Trials on a 73-residue minibinder for phosphoglycerate mutase

The target is phosphoglycerate mutase from Pseudobdellovibrionaceae, and the binder is a small helical protein.

Target sequence: MKCVLFRHAHKGIMPFEDPELSLQGFEQAARLMDEVTLSRLPIPTLLYVSPKRRTSQTLYPLSKMHHLNLQVCPELDQHSHSESLQEFRQRIQKWLDEVSATTDKNAVIFMCTHYDWIEEAMSLINCDRDLNTFEFSHWHPTQYVVFDIQDDLWKFVRKGTAK

Starting binder sequence, the first reference: MVRYSEEEEEMFAEADEVVATAPPEELRAALAEVLPDLDRDDLADLADNPGEAGEDILRSVGYVILLARAARQ

Predicted structure:
């Protein structure tokens, strides 16, 4: 099976409680369709997003292109004010274990989340290469990483971004 | 192309003008409300694109000032 982690597209300022994408962010989200059309991303079968509107907005063009629902997963939310770093890391690890336990070998799972989530996930993923390097420590809006998952091993395929 | 609405454009212009003209005490008070709400994503954007991200932060400051002024009436 395949898994793709996305940082959401560029965040705007309004509404303050849950900012939507900026104008630039909506353009980035639209360009993700090209990443699939040009075969830089695999064709998704499942779309997971965090509770923040900006993550749904990032994958919305793909959801329409492929006729898939956006599934809201609280597990993908950014670090909560109410949880310690260790609780945050445990939440991420549990989610990664659940993804690895997926039995559908044909699943292609897109997960749109936040910089801090991906930053911690890079230190938690059981990967065939070292993810504790500069390449995996910086995540621009819409940057993504593709993994091929076999038996709890996340094989690195590619890191990319919407252009 | 995605465009901002006329209302959004007017709000941005008003926020930008307020930041440019507000007295220092209003600016400090608004910054004190905005800065703690910046998350890891905001800080990363500021480090990578300080001009663009800085403008977004200043618009937030302007909006906070406008809300505070409205609340005093």
């Amino acid at each position: 099976m395949k898994c793709v982690l996305f940082r959401h597209a560029h965040k705007g300022i309004m509404p303050f409680e849950d900012p939507e994408l900026s104008l630039q962010g909506f353009e980035q989200a639209a360009r993700l369709m090209d990443e699939v059309t040009l075969s830089r991303l695999p064709i998704p079968t499942l779309l997971y997003v965090s509770p923040k509107r900006r993550t749904s907005q990032t994958l919305y063009p793909l959801s329409k292109m492929h006729h898939l629902n956006l599934q809201v997963c609280p597990e993908l939310d950014q670090h909560s004010h109410s949880e310690s770093l260790q609780e945050f890391r445990q939440r991420i690890q549990k989610w990664l274990d659940e993804v690895s336990a997926t039995t559908d070998k044909n699943a292609v799972i897109f997960m749109c989340t936040h910089y801090d989530w991906i930053e911690e996930a890079m230190s938690l993923i059981n990967c065939d290469r070292d993810l504790n390097t500069f390449e995996f420590s910086h995540w621009h809006p819409t940057q993504y990483v593709v993994f091929d998952i076999q038996d709890d091993l996340w094989k690195f395929v590619r890191k990319g971004t919407a252009k | 192309m995605v465009r901002y609405s006329e209302e959004e454009e007017e709000m941005f212009a008003e926020a930008d003008e307020v930041v440019a003209t507000a007295p220092p005490e209003e600016l400090r008070a608004a910054l004190a409300e905005v800065l703690p709400d910046l998350d890891r994503d905001d800080l990363a954007d500021l480090a990578d694109n300080p001009g663009e991200a800085g403008e977004d932060i200043l618009r937030s400051v302007g909006y906070v000032i406008l809300l505070a002024r409205a609340a005093r009436q």

Everything said here about structure and binding comes from computer predictions, not from laboratory measurements.

Trial 1 makes the substitutions Glu52Asp + Arg59Lys, and the pair is predicted to be damaging. Both residues sit on the binder's helix 4. In the reference, Glu52 only grazes the target's His10 and Gln24, while Arg59 lies against the target's Ile13. The variant's predicted placement is too uncertain to show what replaces these contacts. Both substitutions keep the charge, so a change in charge cannot be the reason, and the pair does not show which one matters. The reference stays as it was.

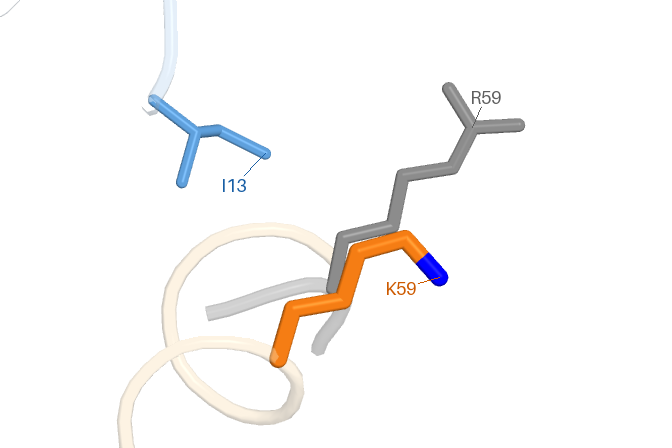
Close-up of Arg59Lys beside the target's Ile13, with the old side chain in gray, the new one in orange and the target in blue. Each close-up shows one of several predicted models, with close polar atoms joined by dashes; the text goes by what most predictions agree on, which may be fewer bonds.

Trial 2 tests Phe12Met on helix 1, and it is predicted to be deleterious. Phe12 rests against Ile13, a greasy residue in a target loop. Methionine is also hydrophobic, but it is flexible and has no ring, so it may cover Ile13 less firmly. The model gives no dependable position for the new side chain, so this remains an inference. The reference is kept.

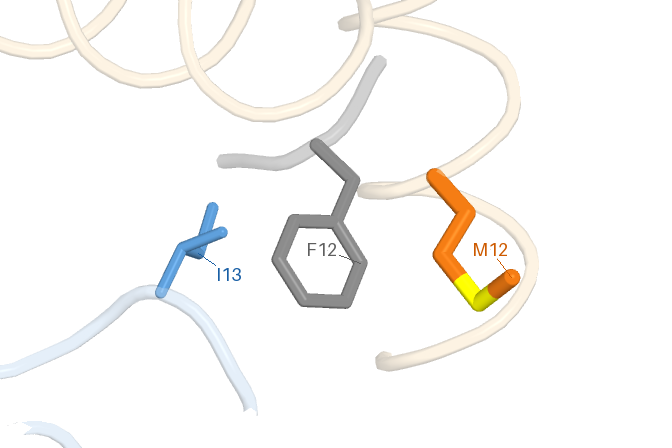
Close-up of Phe12Met with the target's Ile13.

Trial 3 brings Asp39Asn, in a binder loop, and the substitution is predicted to be damaging. Asp39 forms salt bridges with two basic target residues, Lys11 and Arg54, and a hydrogen bond with the target's Gln78. Asparagine is close to aspartate in size but carries no charge, so it cannot form those salt bridges. That loss probably explains the result, although the variant's own contacts cannot be read reliably. The starting design remains the reference.

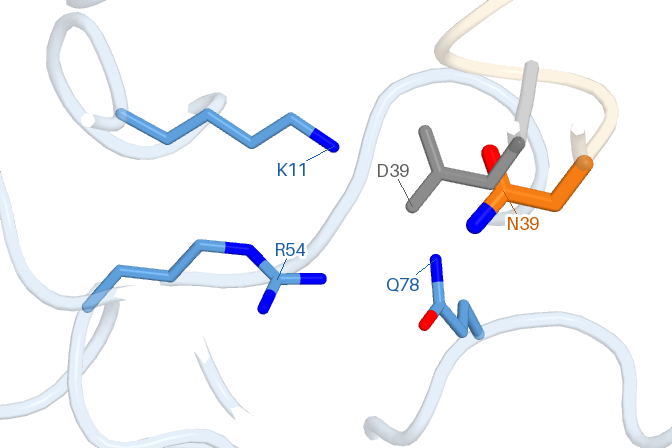
Close-up of Asp39Asn with the target's Lys11, Arg54 and Gln78.

Trial 4 combines Tyr4Asp + Ala44Ile, which together are predicted to be deleterious. Tyr4, in a loop near the start of the binder, covers the target's Leu23. Ala44, on helix 3, sits against the target's Tyr115. One likely problem is that aspartate puts a charge where an aromatic ring had covered a greasy leucine. The larger isoleucine could also be at fault, and the trial cannot separate the two. Neither substitution is carried forward.

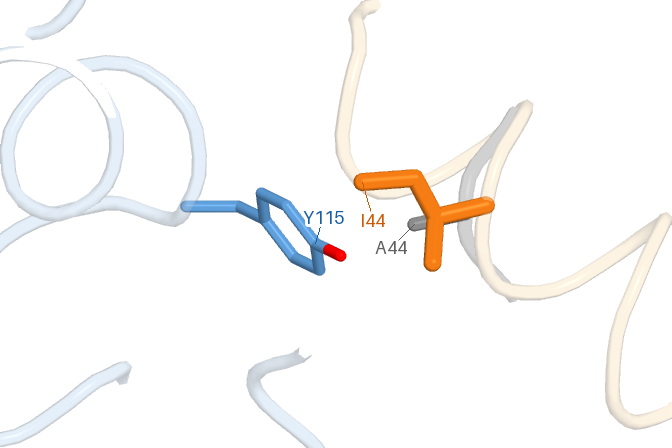
Close-up of Ala44Ile with the target's Tyr115, the variant laid onto the earlier design's pose.

Trial 5 is Asp45Phe on helix 3, predicted to be damaging. Asp45 pairs with the target's Arg7 in a salt bridge. Phenylalanine is bulky and uncharged, so it cannot replace that attraction, which is the likeliest reason for the drop. No trustworthy new contacts are available to test the idea. The reference does not change.

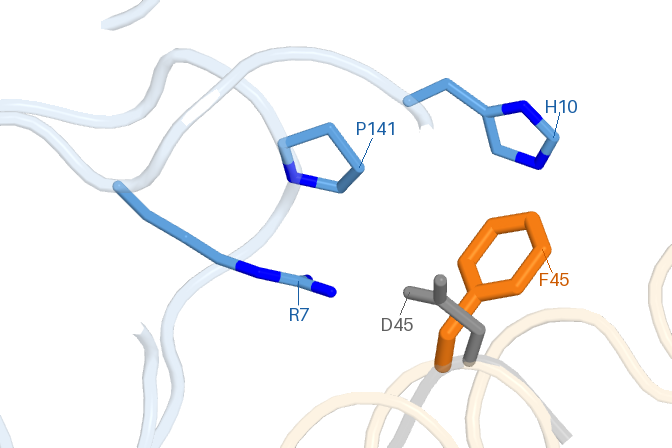
Close-up of Asp45Phe with the target's Arg7, His10 and Pro141, the variant laid onto the earlier design's pose.

In trial 6, Asp42Arg reverses a charge on helix 3, and it is predicted to be deleterious. Asp42 forms a salt bridge with the target's Lys11. Arginine is positive, as lysine is, so attraction probably gives way to repulsion. The model of the variant is not firm enough to show where the arginine goes. Asp42 stays in the reference.

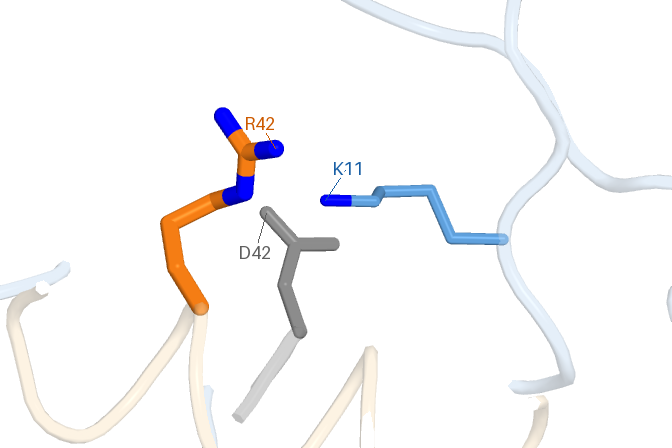
Close-up of Asp42Arg with the target's Lys11.

Trial 7 pairs Asp48Glu + Asp56Ser, and the combination is predicted to be damaging. Asp48, on helix 3, has only a marginal contact with the target's His140, and Asp56, on helix 4, lies against the target's Ile13. Glutamate keeps the charge at 48 but is longer, while serine removes the charge at 56. The contacts do not say which change is responsible, and the variant's pose is unreliable. The reference stands.

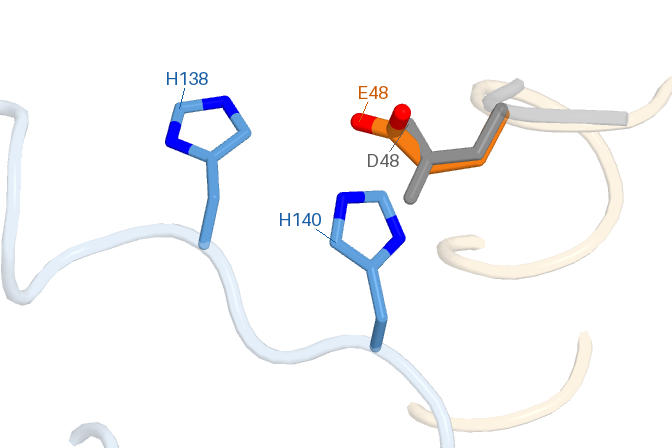
Close-up of Asp48Glu with the target's His138 and His140.

Trial 8 returns to helix 4 with Glu52His alone, which is predicted to be deleterious. Glu52 makes only slight contact with the target's His10 and Gln24. Histidine gives up the negative charge and adds a ring, and either change might matter. Still, such thin contacts do not really account for the loss, and the variant has no well-defined pose to consult. Glu52 is retained.

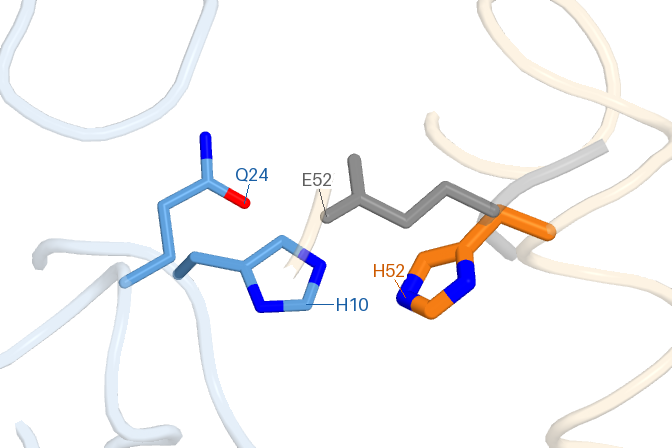
Close-up of Glu52His with the target's His10 and Gln24.

Trial 9 trims a side chain on helix 3 with Asp41Ala, predicted to be damaging. Asp41 is one of the busiest residues in the reference. It packs against the target's Arg7 and Tyr115, forms a salt bridge with Arg7, and hydrogen-bonds to both His8 and the backbone of Tyr115. Alanine has neither the charge nor the polar atoms for these bonds, so their loss is a reasonable explanation. Here too the variant's pose is unsettled. The reference keeps Asp41.

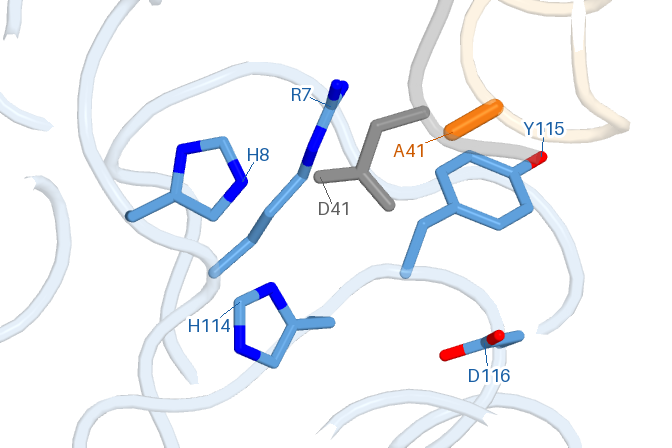
Close-up of Asp41Ala with the target's Arg7, His8, His114, Tyr115 and Asp116.

Trial 10 is Arg40Lys, also on helix 3, and it is predicted to be deleterious. Arg40 lies against the target's Tyr115 and Asp116 and forms a salt bridge with Glu119. Lysine keeps the positive charge but lacks arginine's broad, flat end group, so it may cover this surface less well. Charge alone does not seem to be enough here, though the uncertain model cannot confirm it. Arg40 remains.

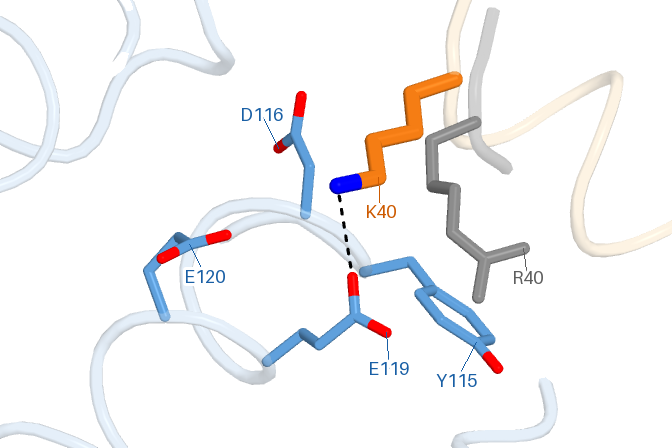
Close-up of Arg40Lys with the target's Tyr115, Asp116, Glu119 and Glu120.

Trial 11 puts a large ring on helix 4 with Asp56Tyr, and the substitution is predicted to be damaging. Asp56 is a small side chain resting against the target's Ile13. An aromatic ring could in principle suit isoleucine, but tyrosine is much larger and may not fit in the space available. The variant gives no clear picture of its contacts. The starting design is still the reference.

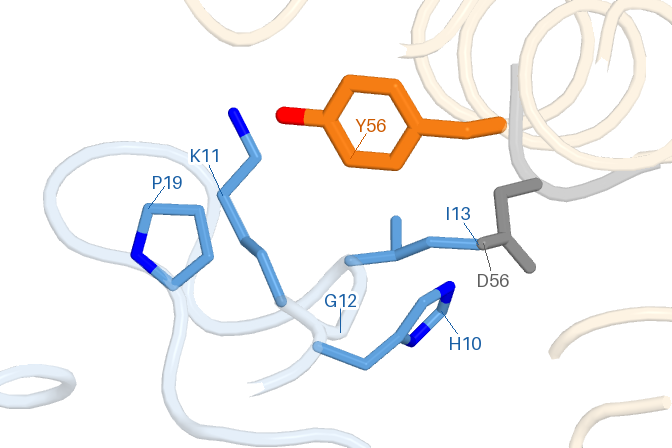
Close-up of Asp56Tyr with the target's His10, Lys11, Gly12, Ile13 and Pro19.

Trial 12 joins Arg40Tyr + Arg59His, and the pair is predicted to be neutral. Tyr40 still packs against the target's Tyr115 and Asp116, now touches Glu119 as well, and replaces the salt bridge to Glu119 with a hydrogen bond. His59 stays against Ile13, as Arg59 did. Elsewhere, the binder's Asp37 gains contact with the target's Phe16, and Asp41 gains a hydrogen bond to the backbone of Asp116. In return, Asp39 loses its salt bridge with Arg54, and Asp41 loses its packing and salt bridge with Arg7. These gains and losses may roughly cancel. The pair is not carried forward.

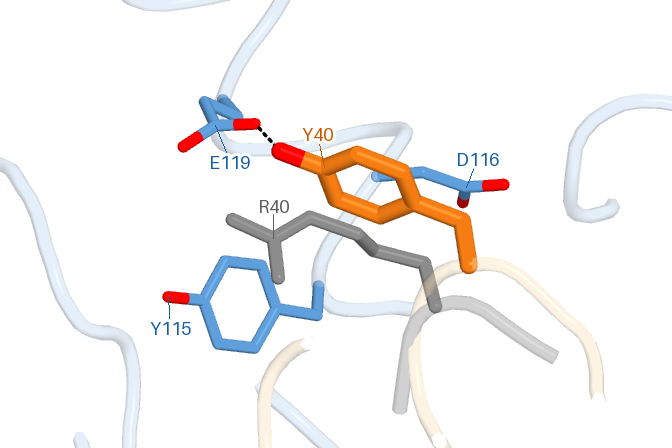
Close-up of Arg40Tyr with the target's Tyr115, Asp116 and Glu119.

Trial 13 tries Arg40Gln + Glu52Arg, predicted to be deleterious. At position 40, on helix 3, glutamine is polar but uncharged, so it cannot keep the salt bridge with the target's Glu119. At position 52, on helix 4, the charge reverses beside the target's His10 and Gln24, where contact was slight to begin with. The missing salt bridge is a plausible cause, but the two changes come together and the pose is unclear. The reference is unchanged.

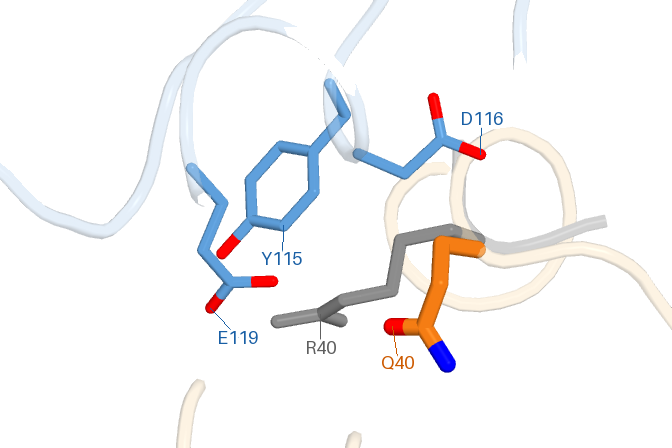
Close-up of Arg40Gln with the target's Tyr115, Asp116 and Glu119.

Trial 14 places the largest natural side chain on helix 3 with Arg40Trp, and it is predicted to be damaging. The arginine it replaces combines packing on the target's Tyr115 and Asp116 with a salt bridge to Glu119. Tryptophan offers a wide aromatic surface but no positive charge, and its bulk may be hard to fit in this spot. Its actual contacts cannot be judged from the model. Arg40 is kept.

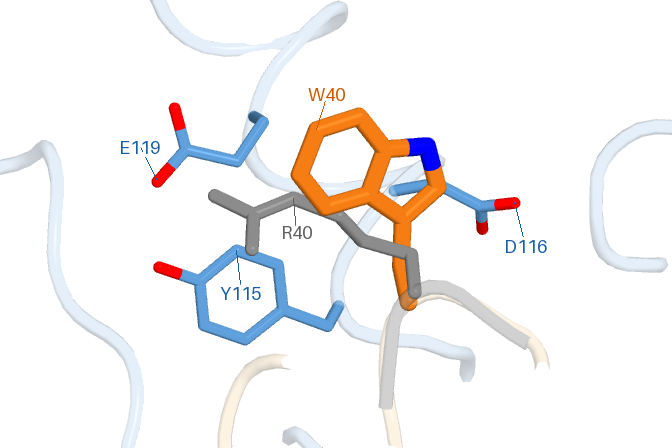
Close-up of Arg40Trp with the target's Tyr115, Asp116 and Glu119.

Trial 15 moves to helix 2 with Asp37Arg, and it is predicted to be strongly advantageous. Asp37 has no lasting contact with the target in the reference, whereas Arg37 packs against the target's Phe16. Arginine is longer than aspartate, and its positive charge can sit favorably beside an aromatic ring, which may explain the large gain. This is a single substitution, so the improvement belongs to it. Asp37Arg is carried forward, and the design containing it becomes the reference.

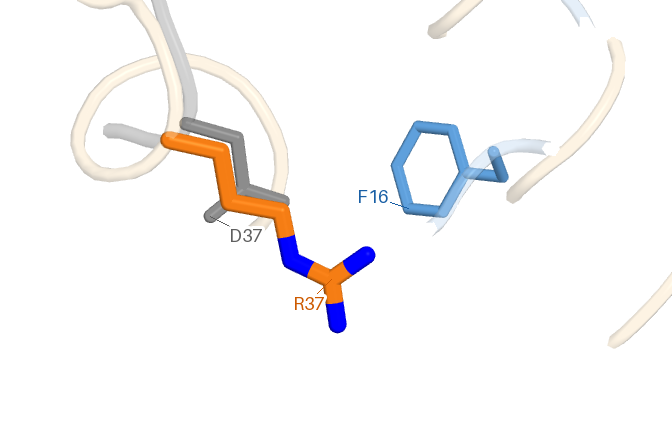
Close-up of Asp37Arg with the target's Phe16.

Trial 16 adds Arg3Pro + Asp42Ser to the new reference, and the pair is predicted to be strongly deleterious. Arg3, in the loop at the start of the binder, shares backbone hydrogen bonds with the target's Leu23 and Gln24, and Pro3 has no steady contact. Ser42, on helix 3, exchanges the salt bridge with the target's Lys11 for a hydrogen bond, and Asp41 loses its packing on Arg7. Proline has no backbone N–H, which may be why the bonding at position 3 disappears. Neither change can be blamed alone, and both are dropped.

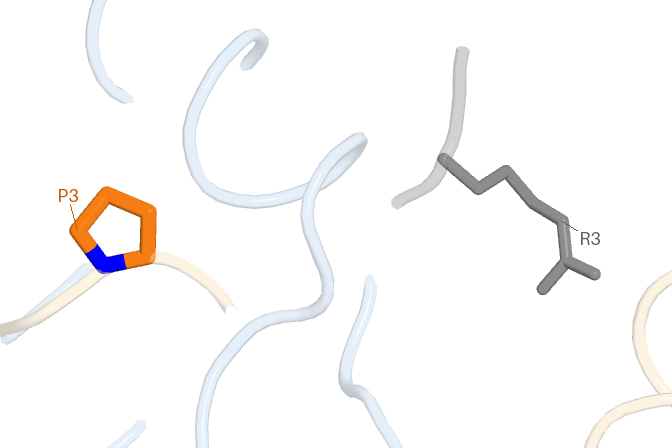
Close-up of Arg3Pro, the old binder laid onto the new pose, with no target residue close enough to be drawn.

Trial 17 combines Asp41Asn on helix 3 with Tyr63His on helix 4, as Asp41Asn + Tyr63His, and is predicted to be strongly damaging. Asp41 holds the target's Arg7 by a salt bridge, bonds to His8 and to the backbone of Tyr115, and lies near the like-charged Asp116. Tyr63 covers the target's Met14. Asparagine would ease any repulsion from Asp116, but it cannot form the salt bridge with Arg7, a likely part of the loss. The share due to Tyr63His is unknown, as are the variant's contacts. The reference still carries only Asp37Arg.

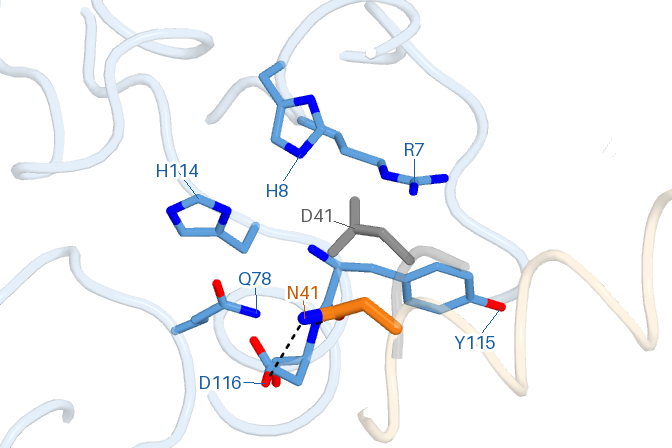
Close-up of Asp41Asn with the target's Arg7, His8, Gln78, His114, Tyr115 and Asp116.

Trial 18 introduces two rings, Ala15Phe + Leu46Phe, and the pair is predicted to be beneficial. Ala15, on helix 1, has no steady contact with the target, but Phe15 packs on Ile13 and Met14. Position 46, on helix 3, has no steady contact before or after. The binder's Met11 also gains contact with Met14 and Tyr63 with the target's Pro15, while Arg59 leaves Ile13. The added hydrophobic cover from Phe15 probably helps, but a contribution from Phe46 cannot be excluded. Both substitutions join Asp37Arg in the reference.

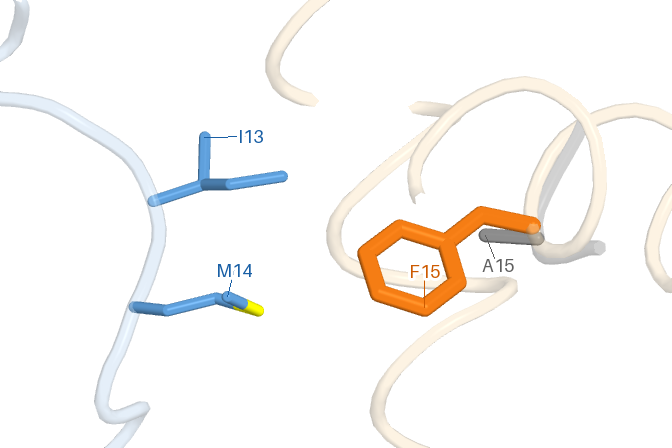
Close-up of Ala15Phe with the target's Ile13 and Met14.

Trial 19 makes Pro36Arg on helix 2, predicted to be advantageous. Neither the old proline nor the new arginine makes steady contact with the target. The differences appear elsewhere: the neighboring Arg37 gains a hydrogen bond to the backbone of the target's Phe16, and Asp48 gains one with His140. Replacing proline may let the helix settle differently and so help Arg37, but the contacts do not prove it. Pro36Arg is carried forward.

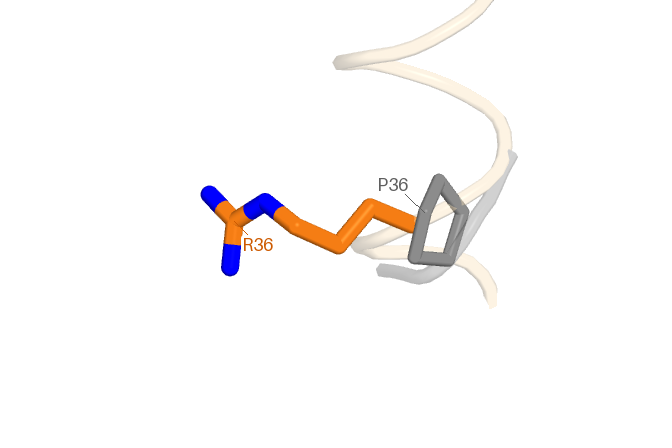
Close-up of Pro36Arg, with no target residue close enough to be drawn.

The overall best design is the one from trial 19, which carries Ala15Phe, Pro36Arg, Asp37Arg and Leu46Phe. It is predicted to be far better than the starting binder.

Final binder sequence: MVRYSEEEEEMFAEFDEVVATAPPEELRAALAEVLRRLDRDDLADFADNPGEAGEDILRSVGYVILLARAARQ

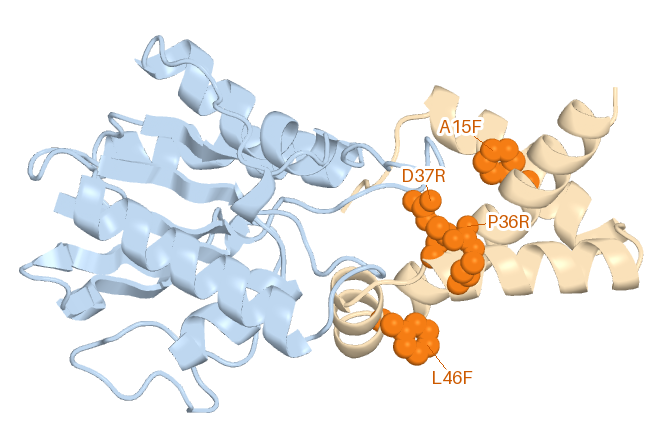
The whole final complex, with the target in pale blue, the binder in pale orange and the side chains that differ from the start as orange spheres.

What the predictions favor for this target is a binder that answers two kinds of surface. The first is basic. The target's Arg7, Lys11 and Arg54 face the binder's Asp39, Asp41, Asp42 and Asp45, and these positions appear to need a short acidic side chain. Neutral, greasy or positive replacements there all fare worse, although the evidence for Asn41 and Ser42 comes from pairs.

The second surface is the greasy loop of Ile13, Met14, Pro15 and Phe16. Phenylalanine is favored over methionine at position 12, and phenylalanine at 15 looks useful, though it was tested only together with Phe46. Tyr63 also covers this loop and is best kept, with the caution that histidine there was tried only in a pair. Arginine at 37 is the clearest single gain, since it reaches Phe16. Arginine at 36 helps too, for reasons the contacts leave open.

Position 40, facing Tyr115, Asp116 and Glu119, favors arginine. Tyrosine is tolerated there alongside His59, whereas lysine and tryptophan are not, and glutamine fails in a pair. At position 56, tyrosine is best avoided, and at position 52 histidine is. Proline at position 3 is a risk to the backbone bonding with Leu23 and Gln24, although it too was tested only in combination.